# Mutating a minibinder against a lipocalin-like protein

The target is a lipocalin-like domain-containing protein from Comamonadaceae.

Target sequence: MTEIRLRLAIPLLAACLGAGAAAQGVPAACPAPADIVPQHLYGTWLAQVDGEAGPVTIRLGRHPELAGSVSGTLERKGPAGAERAQVAGDVDEGDFTLEESSDGQRIGATWIGRMTDASCGKEIKGTWTKASDTSSNAARSFTLRKQGGWQ

Starting binder: DMDVYVRDGRVHVSYRSPRVTPRVAGRFQELLEQLDQAGFPARRRARRQIIDLLRDNGLRLLLAYFRRYIPPAREIRLSYRDHTVFIVYRPR

In silico complex, binder last:
């Protein structure tokens, strides 16, 4: 009489896992910007920012407190070696935002961009704006490209 | 309907929709105030809650505008009248 309870519980848990996989919408080979979810951003990105000498490396993963967001680290080459910052961001229907902070308290710069069409979720273009630069400096263009496969 | 213009160094946005109710506008105002005051960790939370609010209420054009143009802004104020939100902000 007790065997029925255990069998039903196990298949229901497996079905829930299958529903979770379906909920993220297993992407086609080349997802459109509207189909991008935060998990498509996980991994390593290289940014080229107009006017900056070297590339910026951004590593993104799950946000520890905000399930719909991404977080990670940013590294750029500075005059005294690698400079690092924390980052947090969002993607919604291909619209990308990212904020960086070197001290975890103040926002040092903001990235605002959009997933490019036909990039299969691997290219974002937009503008980078340094928070300390309130004067004549305009926002600088960036191109952010994902390195390797989706992770 | 959405209108955007610039006056006296500030951006003015109006957005009218039957889905803009007093409750939605009130919550949006609260979250914009939190966004304007927040540092790095709390600002991401306020931003996420605004995105969820606008998406969950079907305010797609306003959401698209917000995601691209409002978050780096300062001195964000919102008022509400007759299914319309009026947002004034200082751009970056």
């Amino acid at each position: 009489m007790t065997e029925i309870r255990l069998r039903l519980a196990i298949p229901l848990l497996a079905a829930c896992l299958g529903a979770g996989a379906a909920a993220q919408g297993v992407p086609a080979a080349c997802p459109a910007p509207a189909d991008i979810v935060p998990q498509h951003l996980y991994g390593t990105w290289l940014a080229q920012v107009d006017g900056e000498a070297g590339p910026v490396t951004i590593r993104l993963g799950r946000h520890p407190e905000l399930a719909g967001s991404v977080s990670g680290t940013l590294e750029r080459k500075g005059p005294a070696g690698a400079e690092r910052a924390q980052v947090a961001g969002d993607v919604d229907e291909g619209d990308f935002t990212l904020e960086e902070s070197s001290d975890g308290q103040r926002i040092g710069a903001t990235w605002i961009g959009r997933m490019t069409d036909a990039s299969c979720g691997k290219e974002i273009k937009g503008t980078w704006t340094k928070a300390s630069d309130t004067s004549s400096n305009a926002a600088r263009s960036f191109t952010l490209r994902k390195q390797g496969g989706w992770q | 309907d959405m209108d955007v213009y610039v006056r006296d160094g500030r951006v003015h946005v109006s957005y009218r929709s039957p889905r803009v109710t007093p409750r939605v506008a009130g919550r949006f105002q609260e979250l914009l105030e939190q966004l304007d005051q927040a540092g790095f960790p709390a600002r991401r939370r306020a931003r996420r809650q605004i995105i969820d609010l606008l998406r969950d209420n079907g305010l797609r054009l306003l959401l698209a505008y917000f995601r691209r143009y409002i978050p780096p802004a300062r001195e964000i104020r919102l008022s509400y009248r007759d299914h319309t939100v009026f947002i004034v902000y200082r751009p970056r």

Every structure and outcome described here is computed, and none has been measured.

## Helices 2 and 3 and the following loop

What happens when the starting binder, our first parent, changes from F to I at position 40?

Result: The mutant ranks worse. The binder's F40, in helix 2, lies against target residues Q86 to A88, E99 to S101, G104, Q105 and I107, and forms a backbone hydrogen bond with Q105. Isoleucine reaches only the target's G104 to I107 loop, the bond disappears, and the binder shifts. A short, branched side chain probably cannot span this patch.

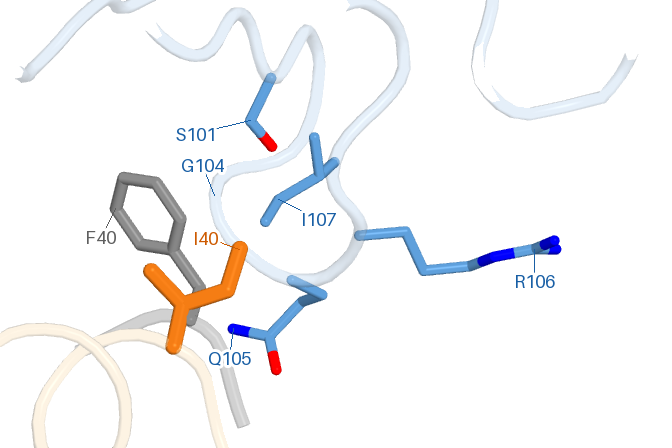
F to I at position 40, with the old binder overlaid on the new pose: old side chain gray, new one orange, and target S101 and G104 to I107 blue. Each close-up shows one of several predicted models, with close polar atoms joined by dashes; the text counts only contacts that most of the models share.

How does R to Y at position 68, in helix 3, fare?

Result: It is computed to be unfavorable. The binder's R68 forms a salt bridge with target D95, despite sitting near the positive target R114. Tyrosine leaves both for target I112. The salt bridge seems worth more than relief from that repulsion.

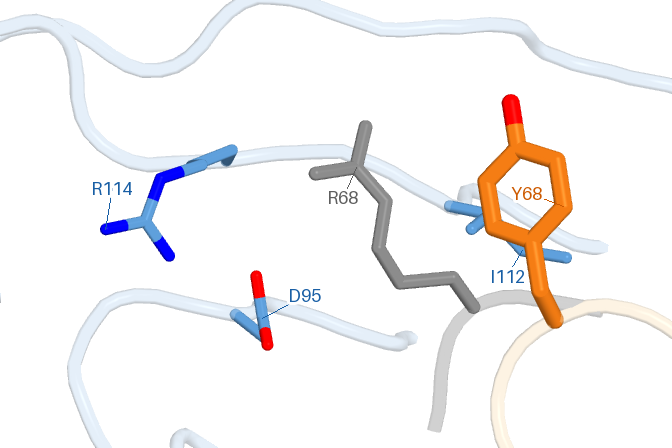
R to Y at position 68, with target D95, I112 and R114.

What about P to N at position 41, in helix 2?

Result: The ranking is essentially unchanged, so the parent stays. Proline only grazes target G104 and Q105, and asparagine only grazes G104, leaving little contact at stake.

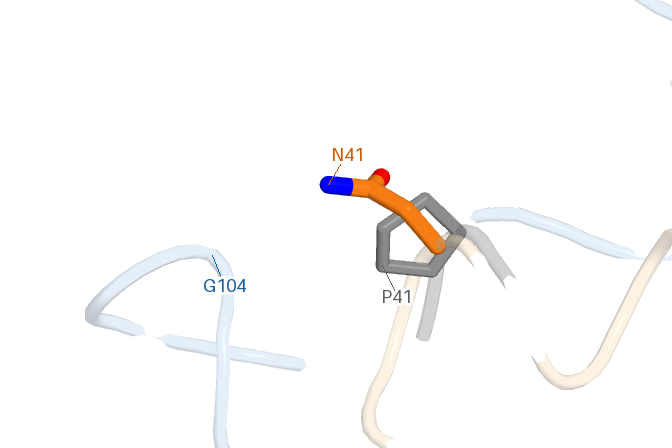
P to N at position 41 near target G104, with the old binder overlaid on the new pose.

What does P to G at position 72 do?

Result: It ranks about level with the parent and is not kept. This loop proline rests on target I112, whereas glycine just brushes target T110 and I112. The binder's P71 picks up target T97, which may compensate.

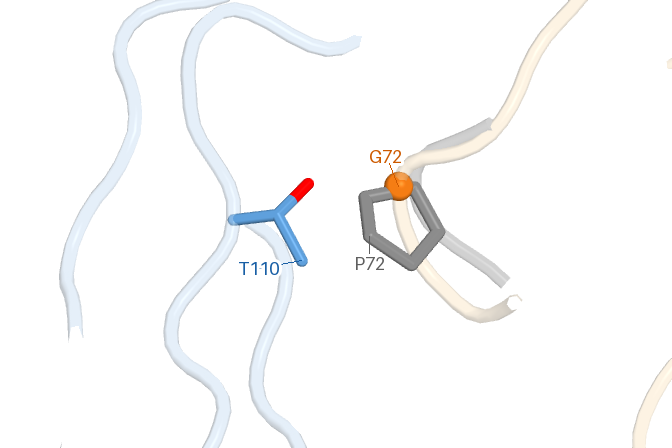
P to G at position 72 near target T110, with the old binder overlaid on the new pose.

How does helix 3 respond to R to P at position 67?

Result: This mutant ranks worse. Arginine hydrogen-bonds to the backbone of target D92 and pairs with target D95. Proline loses both interactions and scarcely reaches target T97. Lacking a backbone amide hydrogen, it may also strain the helix.

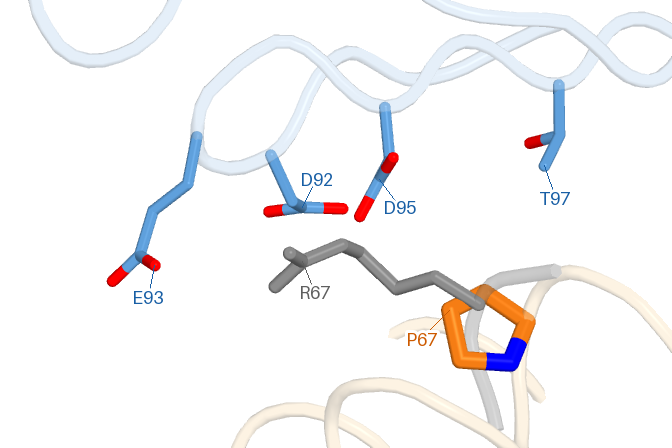
R to P at position 67, with target D92, E93, D95 and T97.

And R to A at position 68?

Result: The mutation is computed to be unfavorable. Alanine gives up the salt bridge to target D95 and only skims target I112, while the binder shifts. As with tyrosine, losing that charge pair is a plausible cause.

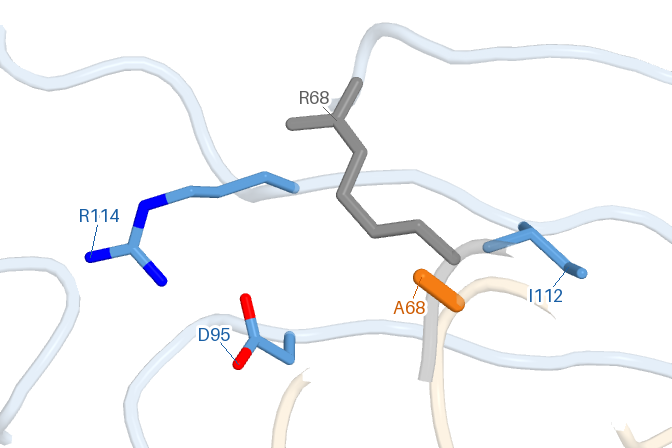
R to A at position 68, with target D95, I112 and R114.

## Around the target's D90

What follows from R to L at position 44, in helix 2?

Result: The ranking holds about steady, and the parent is retained. Arginine forms salt bridges with target D90 and E99. Leucine cannot, but it keeps contact with target L66, A88 and G89 and adds H63 and S69. In the shifted pose, binder R47 pairs with target E99 and binder R60 with target E93, perhaps offsetting the loss.

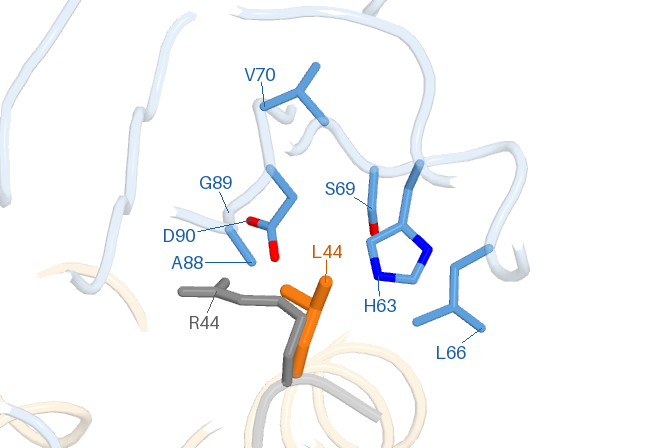
R to L at position 44, with target H63, L66, S69, A88, G89 and D90.

Where does R to M at position 67 land?

Result: It ranks far better and becomes the parent. Methionine trades arginine's polar bonds to target D92 and D95 for packing against target D90, V91 and D95, while binder R55 gains a salt bridge to target D92. Together with the proline mutant, this suggests that the site suits a flexible, helix-friendly side chain long enough to lie along the target strand, with no need for a charge.

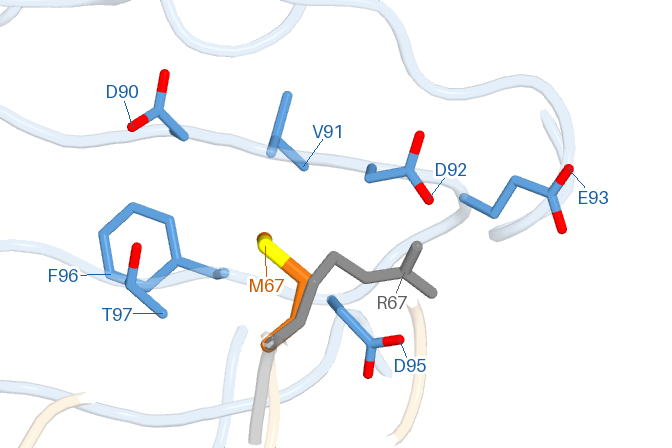
R to M at position 67, with target D90 to E93 and D95 to T97.

What is the effect of R to D at position 48, in helix 2?

Result: The mutant ranks far worse. Arginine touches target L66, hydrogen-bonds to the backbone of target G68 and pairs with target D90. Aspartate holds no lasting contact, and the binder adopts a different pose. It is probably both too short and repelled by this acidic surface.

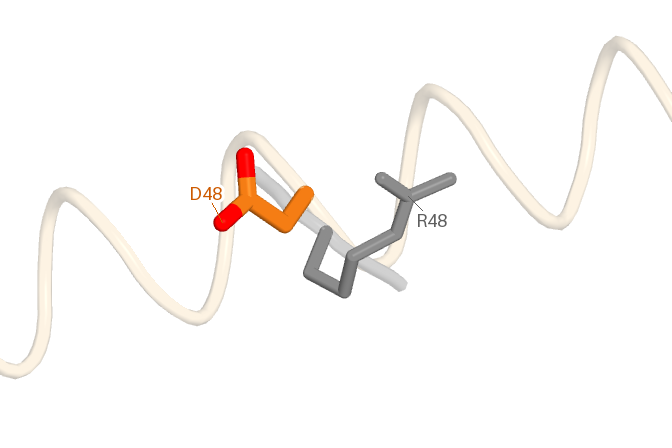
R to D at position 48, with the old binder overlaid on the new pose and no target residue near enough to draw.

## Around the target's Q105 and T129

How do F to N at position 40 and R to Q at position 92 fare together?

Result: The pair ranks worse. Of phenylalanine's broad patch, asparagine retains only target Q105 and I107. At the binder's C-terminus, glutamine still touches target T129 but loses arginine's hydrogen bonds to the backbone of target K130 and D133. Either mutation, or both, could be responsible.

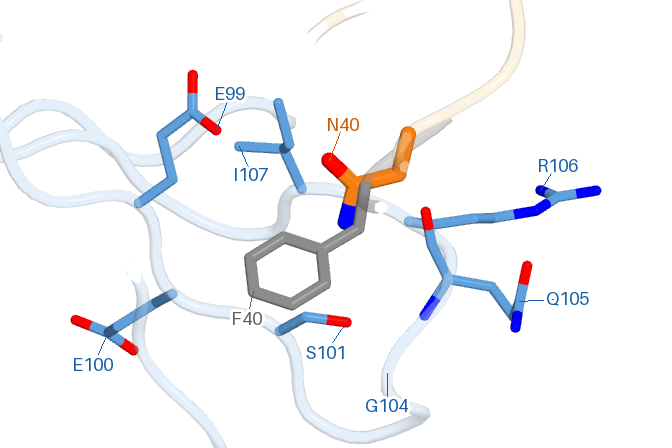
F to N at position 40, with target E99 to S101 and G104 to I107.

What about F to D at position 40?

Result: It is computed to be strongly unfavorable. The binder cannot be placed reliably, so there are no new contacts to interpret. A likely difficulty is that a small negative group replaces a ring that lay against the target's acidic E99 and E100.

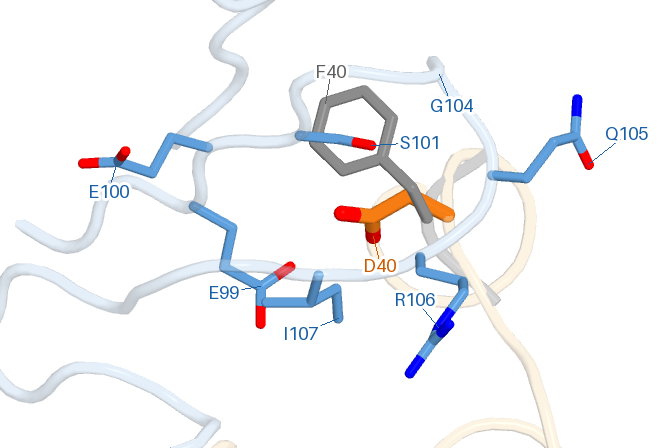
F to D at position 40, overlaid on the parent's pose, with target E99 to S101 and G104 to I107.

And F to M at position 40?

Result: This one roughly ties with the parent, which keeps F40. Methionine covers less of the patch but preserves contact with target V87, A88, Q105 and I107, along with the backbone bond to Q105. Unlike isoleucine and asparagine, it spans from strand to loop, so nonpolar reach may matter more than aromaticity.

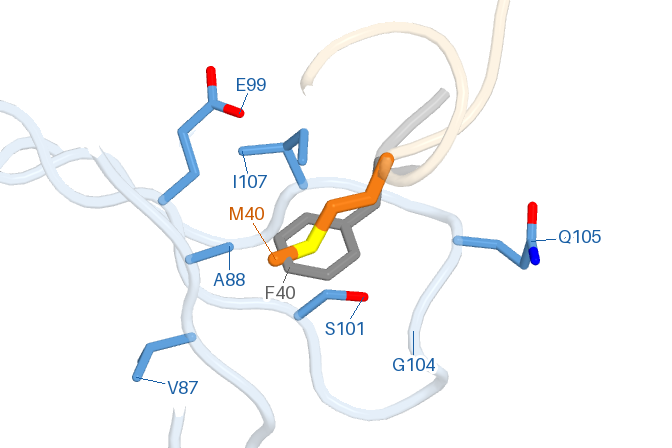
F to M at position 40, with target residues including V87, A88, Q105 and I107.

## Helices 1 and 2 and the C-terminus

What comes of combining R to L at position 43 with R to K at position 44?

Result: The combination is computed to be about neutral and is not carried forward. Leucine keeps contact with target I107 but loses the salt bridge to target E99. Lysine preserves the bridges from position 44 to target D90 and E99, which may cushion that loss.

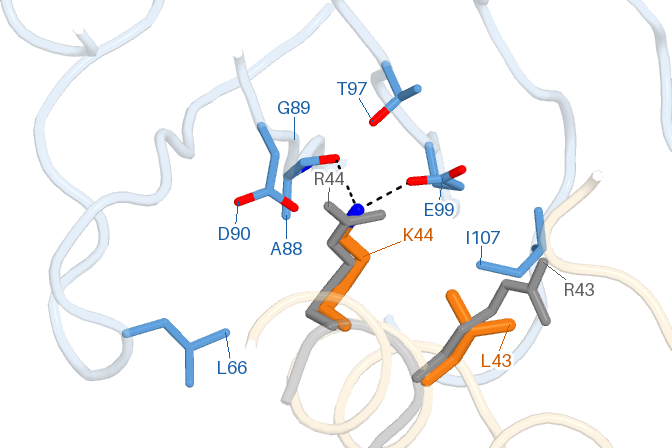
R to L at position 43 and R to K at position 44, with target A88, D90, E99 and I107.

What happens with L to F at position 35 plus P to R at position 41?

Result: The double mutant ranks better and takes over as parent. Position 35, in helix 1, has no persistent target contact with either side chain. Arginine at 41 only brushes target Q86 and G104, much as proline brushed G104 and Q105. Nearby, binder R44 gains hydrogen bonds to target T97 and the A88 backbone. The mutated residues' own contacts do not explain the gain, and neither can be credited alone.

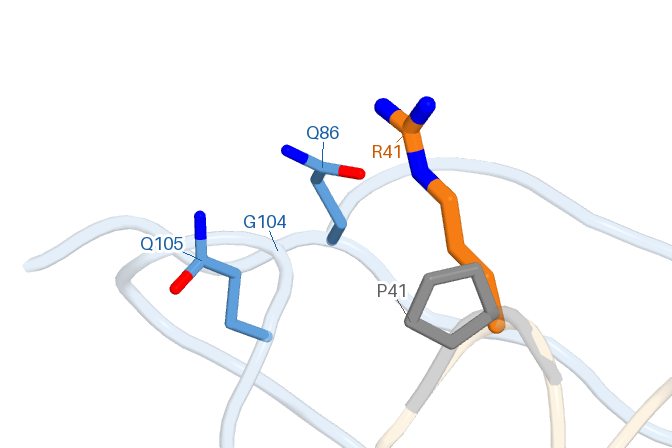
P to R at position 41, with target Q86, G104 and Q105.

How does R to Q at position 44 compare?

Result: It is computed to be favorable and joins the parent. Glutamine gives up the salt bridges to target D90 and E99, stays against target A88 and hydrogen-bonds to target H63. Binder R47 now pairs with target D90. Since leucine is also tolerated in an earlier parent, a charge here seems dispensable when neighboring arginines can serve those acids.

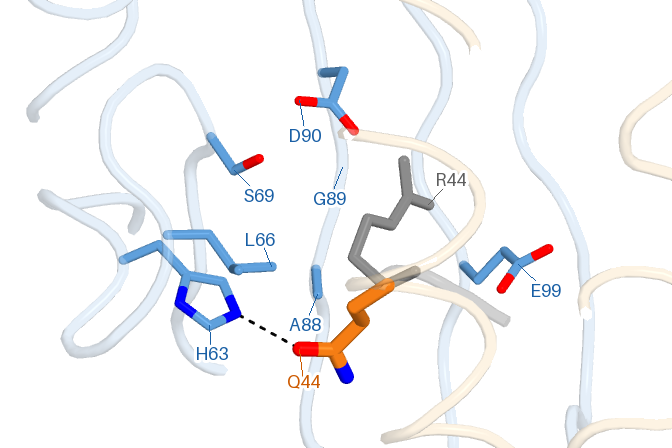
R to Q at position 44, with target H63, A88, D90 and E99.

What does R to K at position 92 do?

Result: The ranking hardly moves, so arginine stays. Lysine keeps the contacts with target T129 and A131 and the hydrogen bond to the A131 backbone. It loses the bond to the backbone of target D133, apparently at little cost.

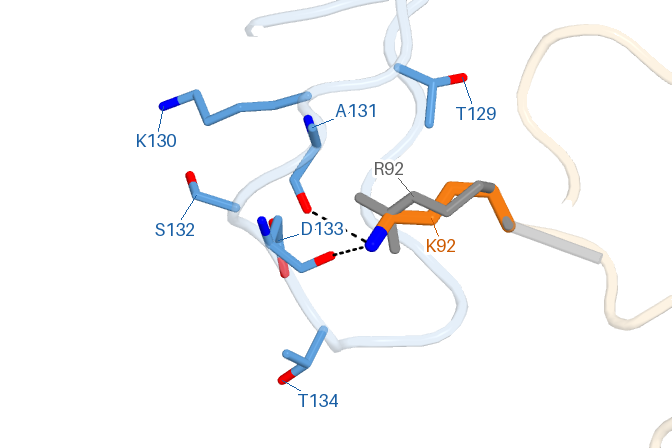
R to K at position 92, with target T129 to T134.

## The whole interface

The best design ranks far better than the start. It carries L to F at position 35, P to R at position 41, R to Q at position 44 and R to M at position 67.

Its sequence: DMDVYVRDGRVHVSYRSPRVTPRVAGRFQELLEQFDQAGFRARQRARRQIIDLLRDNGLRLLLAYFMRYIPPAREIRLSYRDHTVFIVYRPR

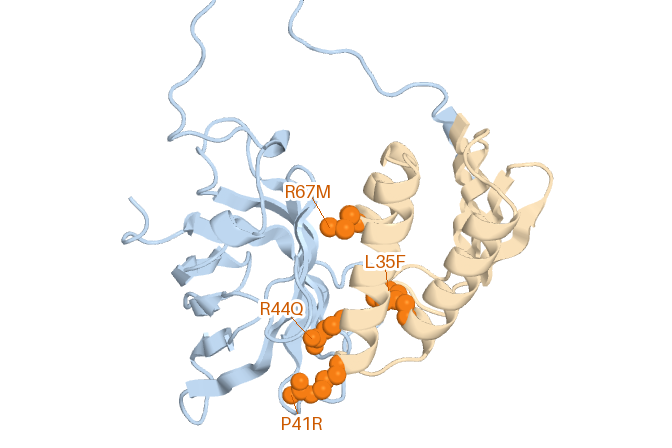
The final complex, with the target pale blue, the binder pale orange and side chains that differ from the start as orange spheres.

The predictions favor a binder that combines nonpolar packing with well-placed positive charges. Position 40 wants a long hydrophobic side chain, phenylalanine or methionine, reaching from target A88 to the Q105 loop. At position 67, methionine lying along target D90, V91 and D95 does best among the residues tried.

The favored charges include binder R48 facing target D90 and binder R68 facing target D95. Position 44 accepts several chemistries, with glutamine toward target H63 preferred over arginine, and position 92 takes arginine or lysine. Binder F35 and R41 are supported only as a pair. In the final model, binder R43, R47 and R60 add salt bridges, and the binder's first strand pairs with target I4 to L8, though no mutant tests these individually.

The predictions argue against short or branched replacements at 40, proline at 67, and giving up the salt bridge at 68. Above all, they disfavor aspartate at 40 or 48, where the binder faces the target's own acidic residues.